# Fitting an antibody to a charged site on a DUF2442 protein

A surface crowded with carboxylates and interrupted by arginines and hydrophobic side chains poses a difficult chemical problem: a binder must displace water without leaving charges unpaired. Here that surface belongs to a DUF2442 domain-containing protein from a Chloroflexota bacterium, and the binder is an antibody Fv. Every structure and outcome described here is computed, not measured.

Target sequence: MSISPNKIAQAKSLYFDAERIHVLLSDGREISAPLEWFPRLRNATDEQRQQWELIGGGVGIHWEAIDEDISVAGLLGLPND

Starting Fv: VH: QVQLVQSGAEVKKPGSSVKVSCKASGGTLSDDPVSWVRQAPGQGLEWMGWIIAVSGRANYAQKFQGRVIITADESSNTAYMELNSLKSEDTAVYYCAKEVLSYYYSSSKKKSKKEVIWGQGTMVTVSS VL: DIVLTQTPLSLPVSLGDQASISCRSSQSPLDRFEHIKHHWYLQKPGQSPKLLIYKVSNRASGVPDRFSGSGSGTDFTLKISRVEAEDLGVYFCSQTAYDYITTFGAGTKLELK

The two are predicted to dock like this:
Amino acid sequence: MSISPNKIAQAKSLYFDAERIHVLLSDGREISAPLEWFPRLRNATDEQRQQWELIGGGVGIHWEAIDEDISVAGLLGLPND
Amino acid sequence: QVQLVQSGAEVKKPGSSVKVSCKASGGTLSDDPVSWVRQAPGQGLEWMGWIIAVSGRANYAQKFQGRVIITADESSNTAYMELNSLKSEDTAVYYCAKEVLSYYYSSSKKKSKKEVIWGQGTMVTVSS
Amino acid sequence: DIVLTQTPLSLPVSLGDQASISCRSSQSPLDRFEHIKHHWYLQKPGQSPKLLIYKVSNRASGVPDRFSGSGSGTDFTLKISRVEAEDLGVYFCSQTAYDYITTFGAGTKLELK
């Protein structure tokens, strides 16, 4: 990588399996996290889980029905400020 | 319905540690993060960190990083905050707090209403 | 880090007055590409804080409609249309980022003249 700032990868879409959330990123990576990290998502219905929206073109993901947010930087373990 | 009951007041010497407990009843700690907030006498509120009980995942305010350990025991429905290397400026009331969502229908859509449940507070006095 | 600046720090009132408390954030949640999680709490003497307003303008359960919240960007306001004795205490604004990181304002003491 050059010393130029790189864009932080952005979420494009996501899906769930029984144990994890999977987020497809703009740079071609797919990152997964345990649903145990997000109890509101773990306890949510399939309808609630599917009602997500992208924030800032995919810097974050928001679920209004359960008041939950996930940042892509947070999933990647990067500083957010 | 959810209640958070904290352990009793403590008097500590500088350099020692304190561990405050926060037990939930009428609900589970596993559903939402539990935050710890302190308030020095006559001062404002200061967020210390949070934990998600089911995973053990925690995060801390930078000011407390390295001195605070937040844990939870899902089986006893209890969260804990341990603060090490106590100083006189750590004299404060320590609170645990938890969001609770309740659901209702409006215009045939399921919506949520938020509450925040606070423990009663635990006074920790650090004096020589 | 986000800093929340409340003004005034002390607000003397007579019962029945309208009161207005301001909270300014050093960074907009929208500038950080977050949903706005700006809240107001009331702490009465000897009590734990209680949630009044969440997500800018939504009243928490049991909060009378004389309390209203508004704001956008970096500027948020709590208004009390008619102050009652039970409203006296210290008001805190807060802002919660993604991943539950929270900042509080320094507080505004609502007190009788």
């Amino acid at each position: 990588m050059s010393i130029s700032p790189n864009k932080i990868a952005q979420a494009k879409s996501l899906y769930f399996d029984a144990e994890r959330i999977h987020v497809l990123l703009s740079d071609g990576r797919e990152i997964s996290a345990p649903l145990e990290w997000f109890p509101r998502l773990r306890n949510a219905t399939d309808e609630q889980r599917q009602q997500w929206e992208l924030i800032g073109g995919g810097v974050g993901i928001h679920w209004e029905a359960i008041d939950e947010d996930i940042s892509v930087a947070g999933l990647l373990g990067l500083p957010n400020d | 319905q959810v209640q958070l009951v904290q352990s009793g007041a403590e008097v500590k010497k500088p350099g020692s540690s304190v561990k405050v407990s926060c037990k939930a009843s009428g609900g589970t700690l596993s559903d939402d993060p539990v935050s710890w907030v302190r308030q020095a006498p006559g001062q404002g509120l200061e967020w210390m960190g949070w934990i998600i009980a089911v995973s053990g995942r925690a995060n801390y305010a930078q000011k407390f990083q390295g001195r605070v350990i937040i844990t939870a025991d899902e089986s006893s429905n209890t969260a804990y905050m341990e603060l090490n290397s106590l100083k006189s400026e750590d004299t404060a009331v320590y609170y645990c707090a938890k969001e609770v969502l309740s659901y209702y229908y409006s215009s045939s859509k399921k919506k949520s209403k938020k509450e925040v449940i606070w423990g009663q507070g635990t006074m920790v006095t650090v004096s020589s | 880090d986000i800093v929340l600046t409340q003004t005034p720090l002390s607000l003397p009132v007579s019962l029945g007055d309208q009161a207005s408390i301001s909270c300014r954030s050093s960074q907009s949640p929208l500038d950080r590409f977050e949903h706005i999680k700006h809240h107001w709490y009331l702490q009465k003497p000897g009590q734990s804080p209680k949630l009044l307003i969440y997500k800018v303008s939504n009243r928490a359960s049991g909060v009378p409609d004389r309390f209203s919240g508004s704001g956008s960007g970096t500027d948020f306001t709590l208004k009390i249309s008619r102050v009652e004795a039970e409203d006296l205490g210290v008001y805190f604004c807060s802002q919660t980022a993604y991943d539950y990181i929270t900042t509080f304002g320094a507080g505004t003491k609502l007190e009788l003249k």

Binder residues are marked HC (heavy chain) or LC (light chain) and numbered sequentially along each chain; unmarked residues belong to the target. Each variant is built on, and compared with, the best design so far, the incumbent.

## 1. HC Leu101 and LC Phe33

Phenylalanine goes in place of HC Leu101, which packs against Arg40 and Ile66, and proline in place of LC Phe33, which covers Ile55, Gly56 and Val59. Predicted binding is reduced. No reliable pose emerges, so the cause is uncertain, although both mutations disturb existing packing.

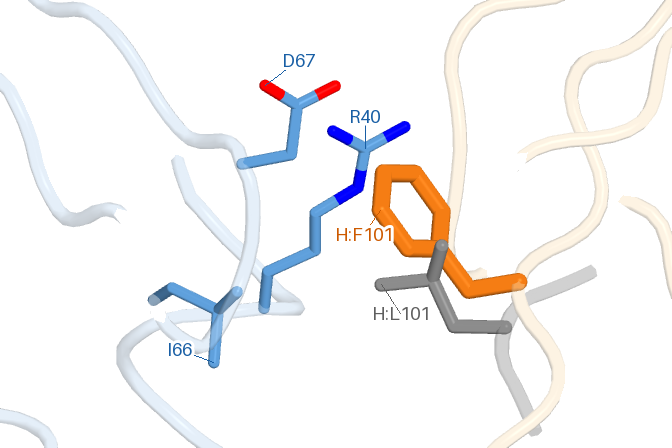
Phenylalanine in place of HC Leu101 near Arg40, Ile66 and Asp67, with the old side chain gray, the new one orange and the target blue. Dashes in these pictures mark polar contacts in a single prediction; the discussion ignores those that don't recur across predictions.

## 2. HC Ile52, Leu101 and Ser112

This variant has leucine in place of HC Ile52, which rests on Pro39, tryptophan in place of HC Leu101 beside Arg40 and Ile66, and alanine in place of HC Ser112, which grazes Glu64 and Ala65. It scores far below the incumbent. The bulky indole may fit poorly, but the model is too uncertain to show this.

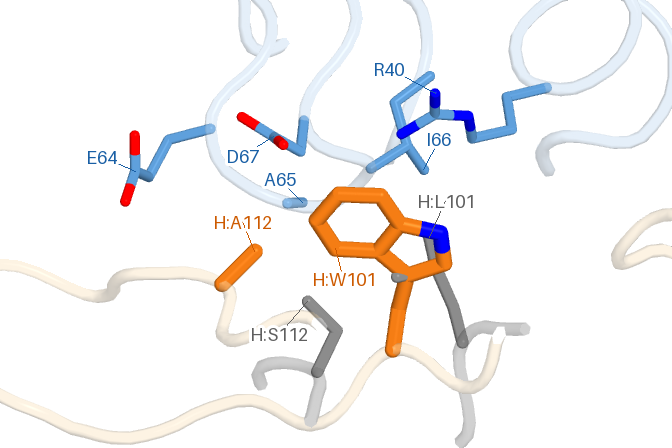
Tryptophan in place of HC Leu101 and alanine in place of HC Ser112, with Arg40 and Glu64 through Asp67.

## 3. HC Ile52 and LC Tyr98

Leucine in place of HC Ile52, at Pro39, is now paired with aspartate in place of LC Tyr98, which contacts Ser71 and hydrogen-bonds to Asn80. Predicted affinity decreases sharply, again without a dependable pose. A new carboxylate near Asp69 could be repelled, but the leucine is equally suspect, being shared with variant 2.

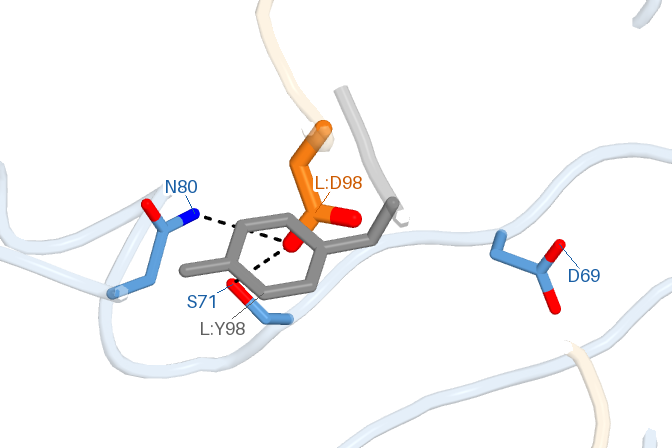
Aspartate in place of LC Tyr98, with Asp69, Ser71 and Asn80.

## 4. HC Ser30 and Leu101

Tyrosine goes in place of HC Ser30, which brushes Pro39, and glutamate in place of HC Leu101, on Arg40 and Ile66. The pair is predicted to be deleterious. The placement is unresolved, but glutamate would plausibly be a poor neighbor for Ile66. The starting design remains the incumbent.

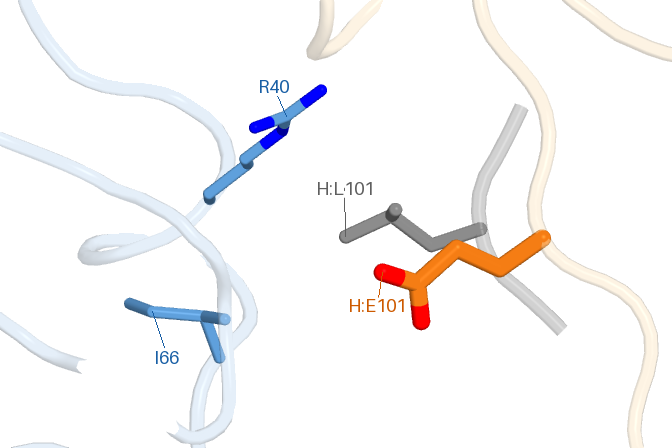
Glutamate in place of HC Leu101, overlaid on the earlier pose with Arg40 and Ile66.

## 5. LC Tyr98 and Tyr100

Arginine is introduced in place of both LC Tyr98, which contacts Ser71 and Asn80, and LC Tyr100, which hydrogen-bonds to Glu68. The variant comes out ahead in the prediction and becomes the incumbent.

LC Arg98 keeps only the Ser71 contact, while LC Arg100 forms a salt bridge with Glu68 despite lying near Arg40. LC Lys37 takes over Asp67 from HC Lys114. Added positive charge probably suits this acidic strand, though neither arginine is tested alone.

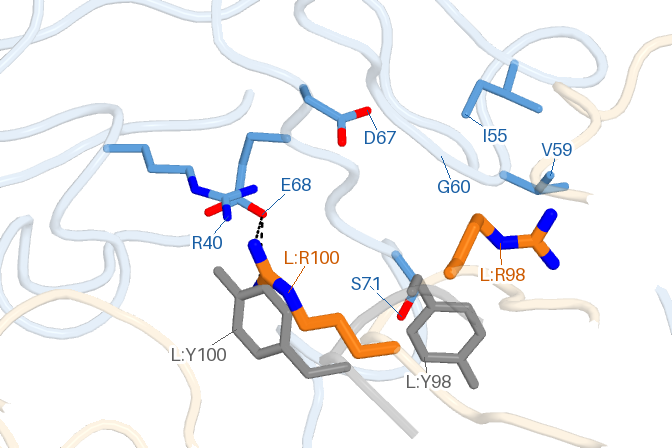
Arginines in place of LC Tyr98 and Tyr100, with target residues including Arg40, Glu68 and Ser71.

## 6. HC Asp31 and LC Arg100

Alanine goes in place of HC Asp31, which touches Pro39 and hydrogen-bonds to Asn43, and tryptophan in place of LC Arg100, the partner of Glu68. Predicted binding is greatly reduced. The alanine retains only Pro39, and the tryptophan merely skims Arg40 and Asp67 through Asp69. Losing these polar pairings likely outweighs the return of the HC Lys114 bridge to Asp67.

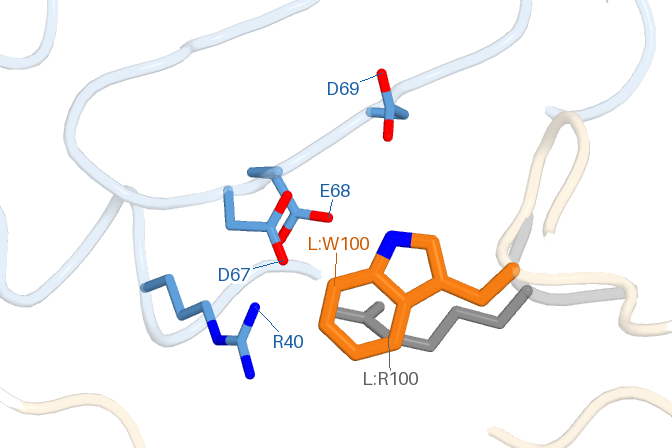
Tryptophan in place of LC Arg100, with Arg40, Asp67, Glu68 and Asp69.

## 7. LC Asp99 and Ile101

LC Asp99 hydrogen-bonds to the backbone and side chain of Ser71, and LC Ile101 lies against Asn80. With serine in place of the first and threonine in place of the second, the variant falls far behind in the prediction. The serine touches Asn80 instead, and the threonine has no lasting contact. Serine seems too short to reproduce the carboxylate's hold on Ser71.

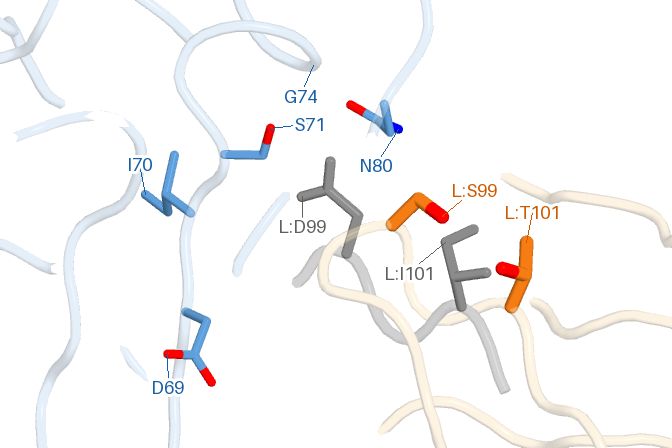
Serine in place of LC Asp99 and threonine in place of LC Ile101, with target residues including Ser71 and Asn80.

## 8. HC Tyr103 and LC Glu34

Leucine goes in place of HC Tyr103, lightly touching Ala65 and Ile66, and aspartate in place of LC Glu34, at the edge of Ile55. Predicted affinity decreases. The leucine only grazes Gln48 and Ala65, and the aspartate makes no steady contact. Such marginal changes do not explain the result.

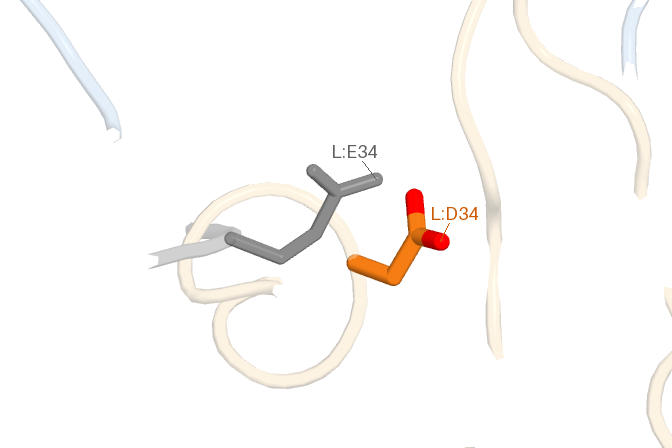
Aspartate in place of LC Glu34, with the old binder overlaid on the new pose and no target residue near enough to draw.

## 9. HC Ile52, LC Glu34 and LC Arg98

The mutations are valine in place of HC Ile52, on Pro39; lysine in place of LC Glu34, which brushes Ile55; and methionine in place of LC Arg98, on Ser71. Predicted binding is improved, and all three are carried forward.

The valine keeps Pro39, the lysine pairs with Glu53, and the methionine extends across Ile55, Val59, Asp69 and Ser71. HC Lys114 regains Asp67, while HC Asp31 lets go of Pro39 and Asn43. Charge reversal and broader hydrophobic packing are both plausible contributors.

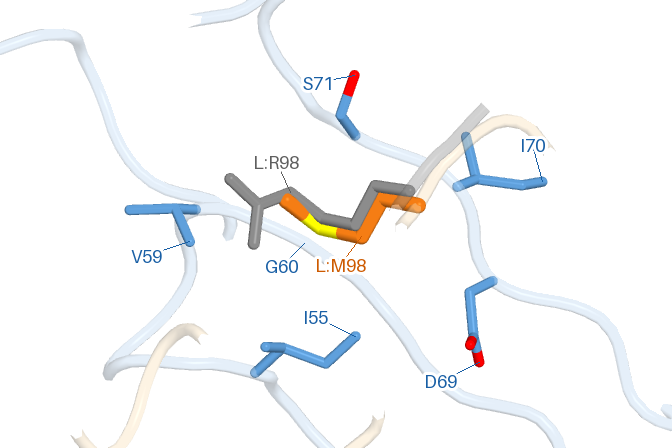
Methionine in place of LC Arg98, with target residues including Ile55, Val59, Asp69 and Ser71.

## 10. HC Leu101 and LC Asp99

Tyrosine goes in place of HC Leu101, against Arg40 and Ile66, and serine in place of LC Asp99, which now hydrogen-bonds to Asp69, Ser71 and Asn80. The combination is predicted to be strongly deleterious. The tyrosine leaves Ile66 and hydrogen-bonds to Asp67, which loses HC Lys114. The serine holds only Asn80. As in variant 7, releasing Ser71 is a likely cost.

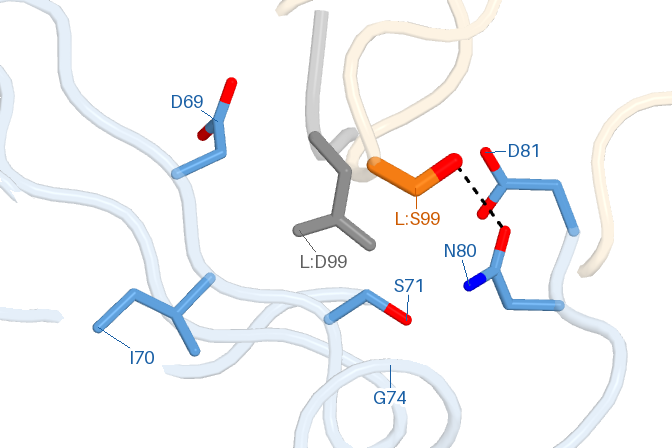
Serine in place of LC Asp99, with target residues including Asp69, Ser71 and Asn80.

## 11. HC Ser30, LC Asp31 and LC Lys55

This variant carries arginine in place of HC Ser30, near Pro39; glycine in place of LC Asp31, hydrogen-bonded to the Gly56 backbone; and arginine in place of LC Lys55, paired with Glu64. It scores below the incumbent. LC Arg55 bridges Glu64 and Asp67, but HC Arg30 approaches Arg42, the Gly56 bond disappears, and LC Asp99 loses its backbone bond to Asp69. Repulsion and lost hydrogen bonds may cancel any gain.

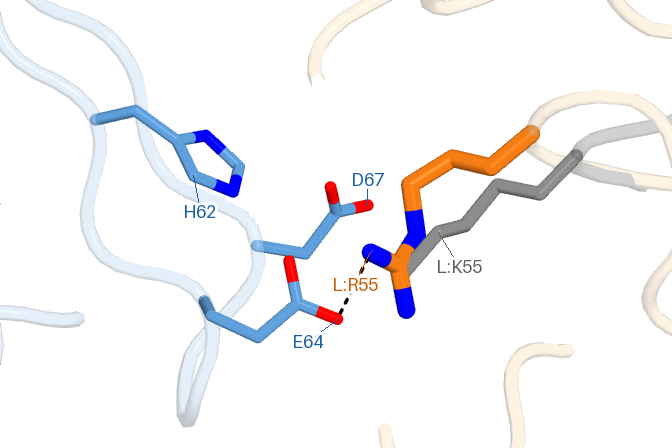
Arginine in place of LC Lys55, with His62, Glu64 and Asp67.

## 12. HC Arg57, HC Lys110 and LC Met98

Glutamine goes in place of HC Arg57, which lies on Trp37 and Phe38; tyrosine in place of HC Lys110, which grazes Gln48; and leucine in place of LC Met98, which spans Ile55, Val59, Asp69 and Ser71. Predicted affinity decreases substantially.

The tyrosine engages Glu47, Gln48 and Gln51, but the glutamine loses Phe38, the leucine loses Ile55 and Val59, and LC Lys34 parts from Glu53. Branched leucine apparently lacks methionine's reach, although it need not account for the whole loss.

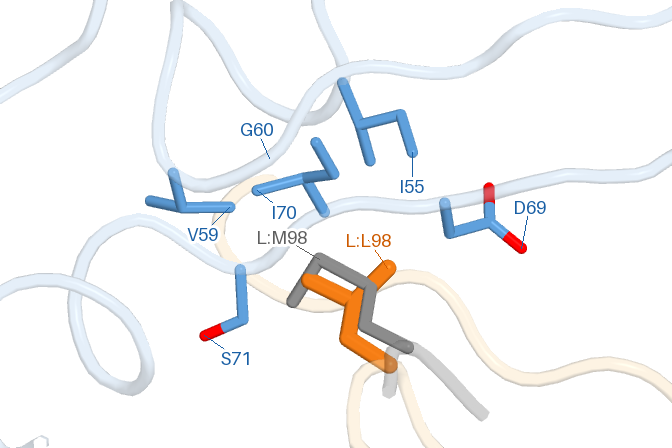
Leucine in place of LC Met98, with target residues including Ile55, Val59, Asp69 and Ser71.

## 13. HC Tyr105 and LC Thr102

Aspartate goes in place of HC Tyr105 and isoleucine in place of LC Thr102, neither of which steadily touches the target. The pair is predicted to be beneficial and joins the incumbent.

The new side chains also make no steady contact. However, HC Tyr103 now hydrogen-bonds to Gln48 and the Ala65 backbone, and the HC Lys109 backbone bonds to Gln48. The effect may be indirect, through repositioning of the third HC loop.

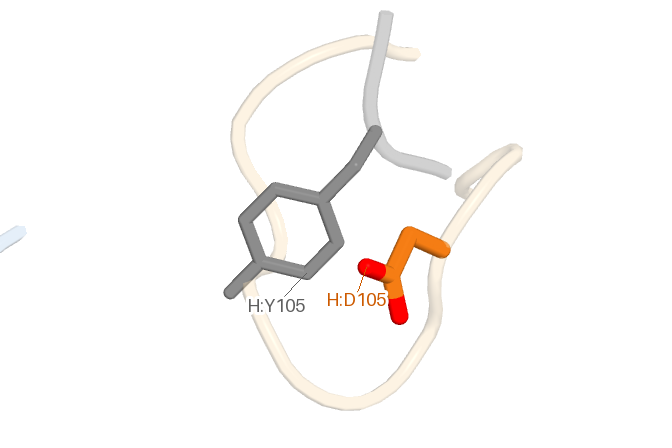
Aspartate in place of HC Tyr105, with no target residue within drawing range.

## 14. LC His35 and Met98

LC His35 hydrogen-bonds to Glu53, His62 and Glu64, while LC Met98 reaches Ile55 and Val59. With tyrosine in place of the histidine and isoleucine in place of the methionine, the variant comes out behind in the prediction. The tyrosine packs against Glu53 and His62 but bonds only to Glu53. The isoleucine contacts Asp69, Ile70 and Ser71, missing the hydrophobic patch as leucine does. Either change could be responsible.

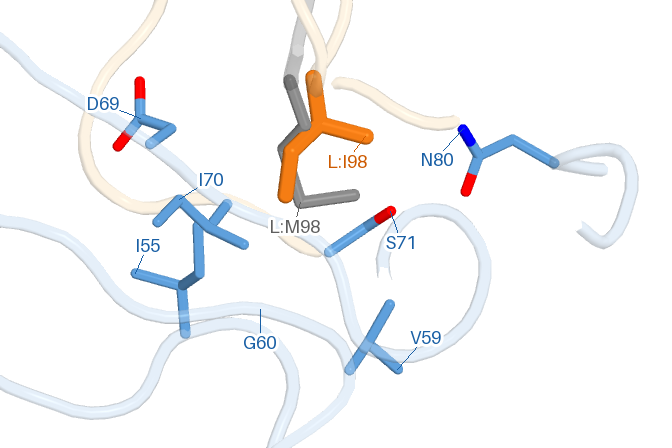
Isoleucine in place of LC Met98, with target residues including Ile55, Val59 and Asp69 through Ser71.

## 15. HC Lys114 and LC Arg100

Tyrosine goes in place of HC Lys114, which pairs with Asp67, and glycine in place of LC Arg100, which pairs with Glu68. The variant scores far below the incumbent. The tyrosine scarcely meets Asp67, the glycine has no stable contact, and the hydrogen bonds to Gln48 and Ala65 vanish. Removing countercharges from adjacent carboxylates is probably costly, consistent with variant 6.

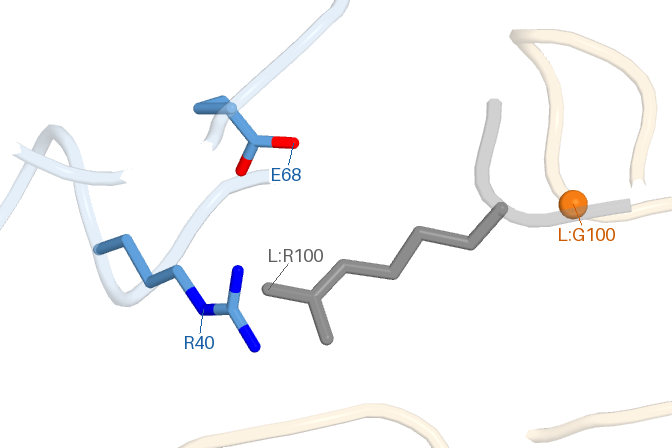
Glycine in place of LC Arg100, with Arg40 and Glu68.

## 16. LC His35, Lys37 and Met98

Threonine goes in place of LC His35, bonded to Glu53, His62 and Glu64. Histidine goes in place of both LC Lys37, which bridges Asp67 and Asp69, and LC Met98, which covers Ile55 and Val59. Predicted binding is severely reduced.

The threonine disengages, LC His37 offers Asp69 a hydrogen bond but no salt bridge, and LC His98 touches only Ser71 and Asn80. LC Asp99 also loses its bonds to the target backbone. Charge pairing and packing appear to weaken together.

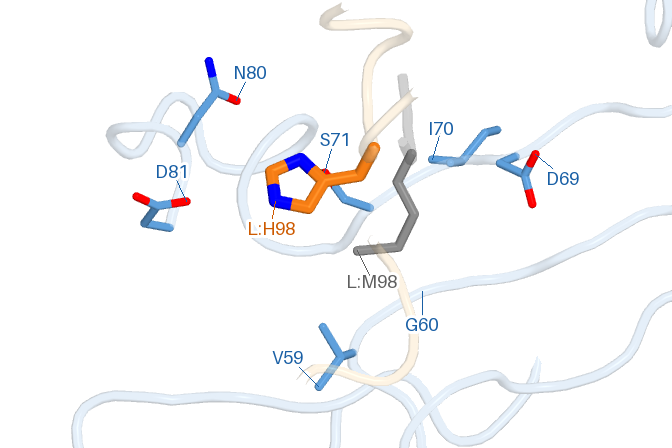
Histidine in place of LC Met98, with target residues including Val59, Ser71 and Asn80.

## What this target wants from a binder

Variant 13 is the best design, with a confidently modelled interface and predicted binding far above the start. It carries HC Val52 and Asp105, and LC Lys34, Met98, Arg100 and Ile102.

Final Fv: VH: QVQLVQSGAEVKKPGSSVKVSCKASGGTLSDDPVSWVRQAPGQGLEWMGWIVAVSGRANYAQKFQGRVIITADESSNTAYMELNSLKSEDTAVYYCAKEVLSYYDSSSKKKSKKEVIWGQGTMVTVSS VL: DIVLTQTPLSLPVSLGDQASISCRSSQSPLDRFKHIKHHWYLQKPGQSPKLLIYKVSNRASGVPDRFSGSGSGTDFTLKISRVEAEDLGVYFCSQTAMDRIITFGAGTKLELK

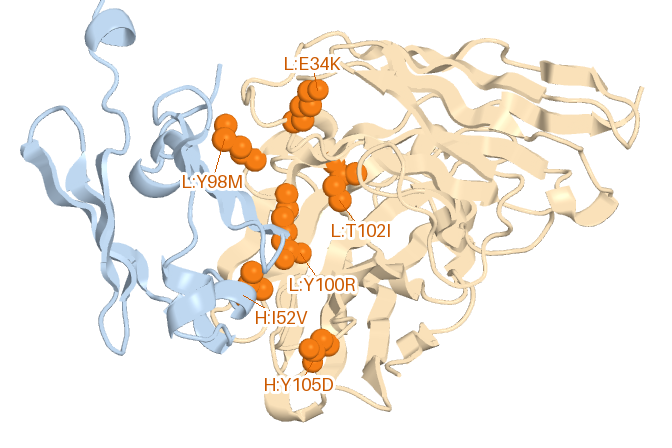
The final complex, with the target pale blue, the binder pale orange and side chains that differ from the start as orange spheres.

The predictions favor positive charge facing Glu64 and Asp67 through Asp69, supplied by LC Lys37, Lys55 and Arg100 and HC Lys114. Arg40 takes the opposite charge, from HC Asp32 and Glu99. Hydrogen bonding is best served by LC Asp99 at Ser71, LC His35 at Glu53, His62 and Glu64, and HC Tyr103 at Gln48 and Ala65.

For packing, they favor a long, flexible, nonpolar side chain at LC position 98 to reach Ile55 and Val59, leucine at HC position 101 against Arg40 and Ile66, a β-branched residue at HC position 52 on Pro39, and HC Arg57 on Trp37.

They disfavor stripping countercharges from the acidic strand, shortening LC Asp99, exchanging LC Met98 for a branched residue or histidine, and placing an aromatic or acidic side chain at HC position 101. Because every variant combines mutations, each of these preferences remains an inference.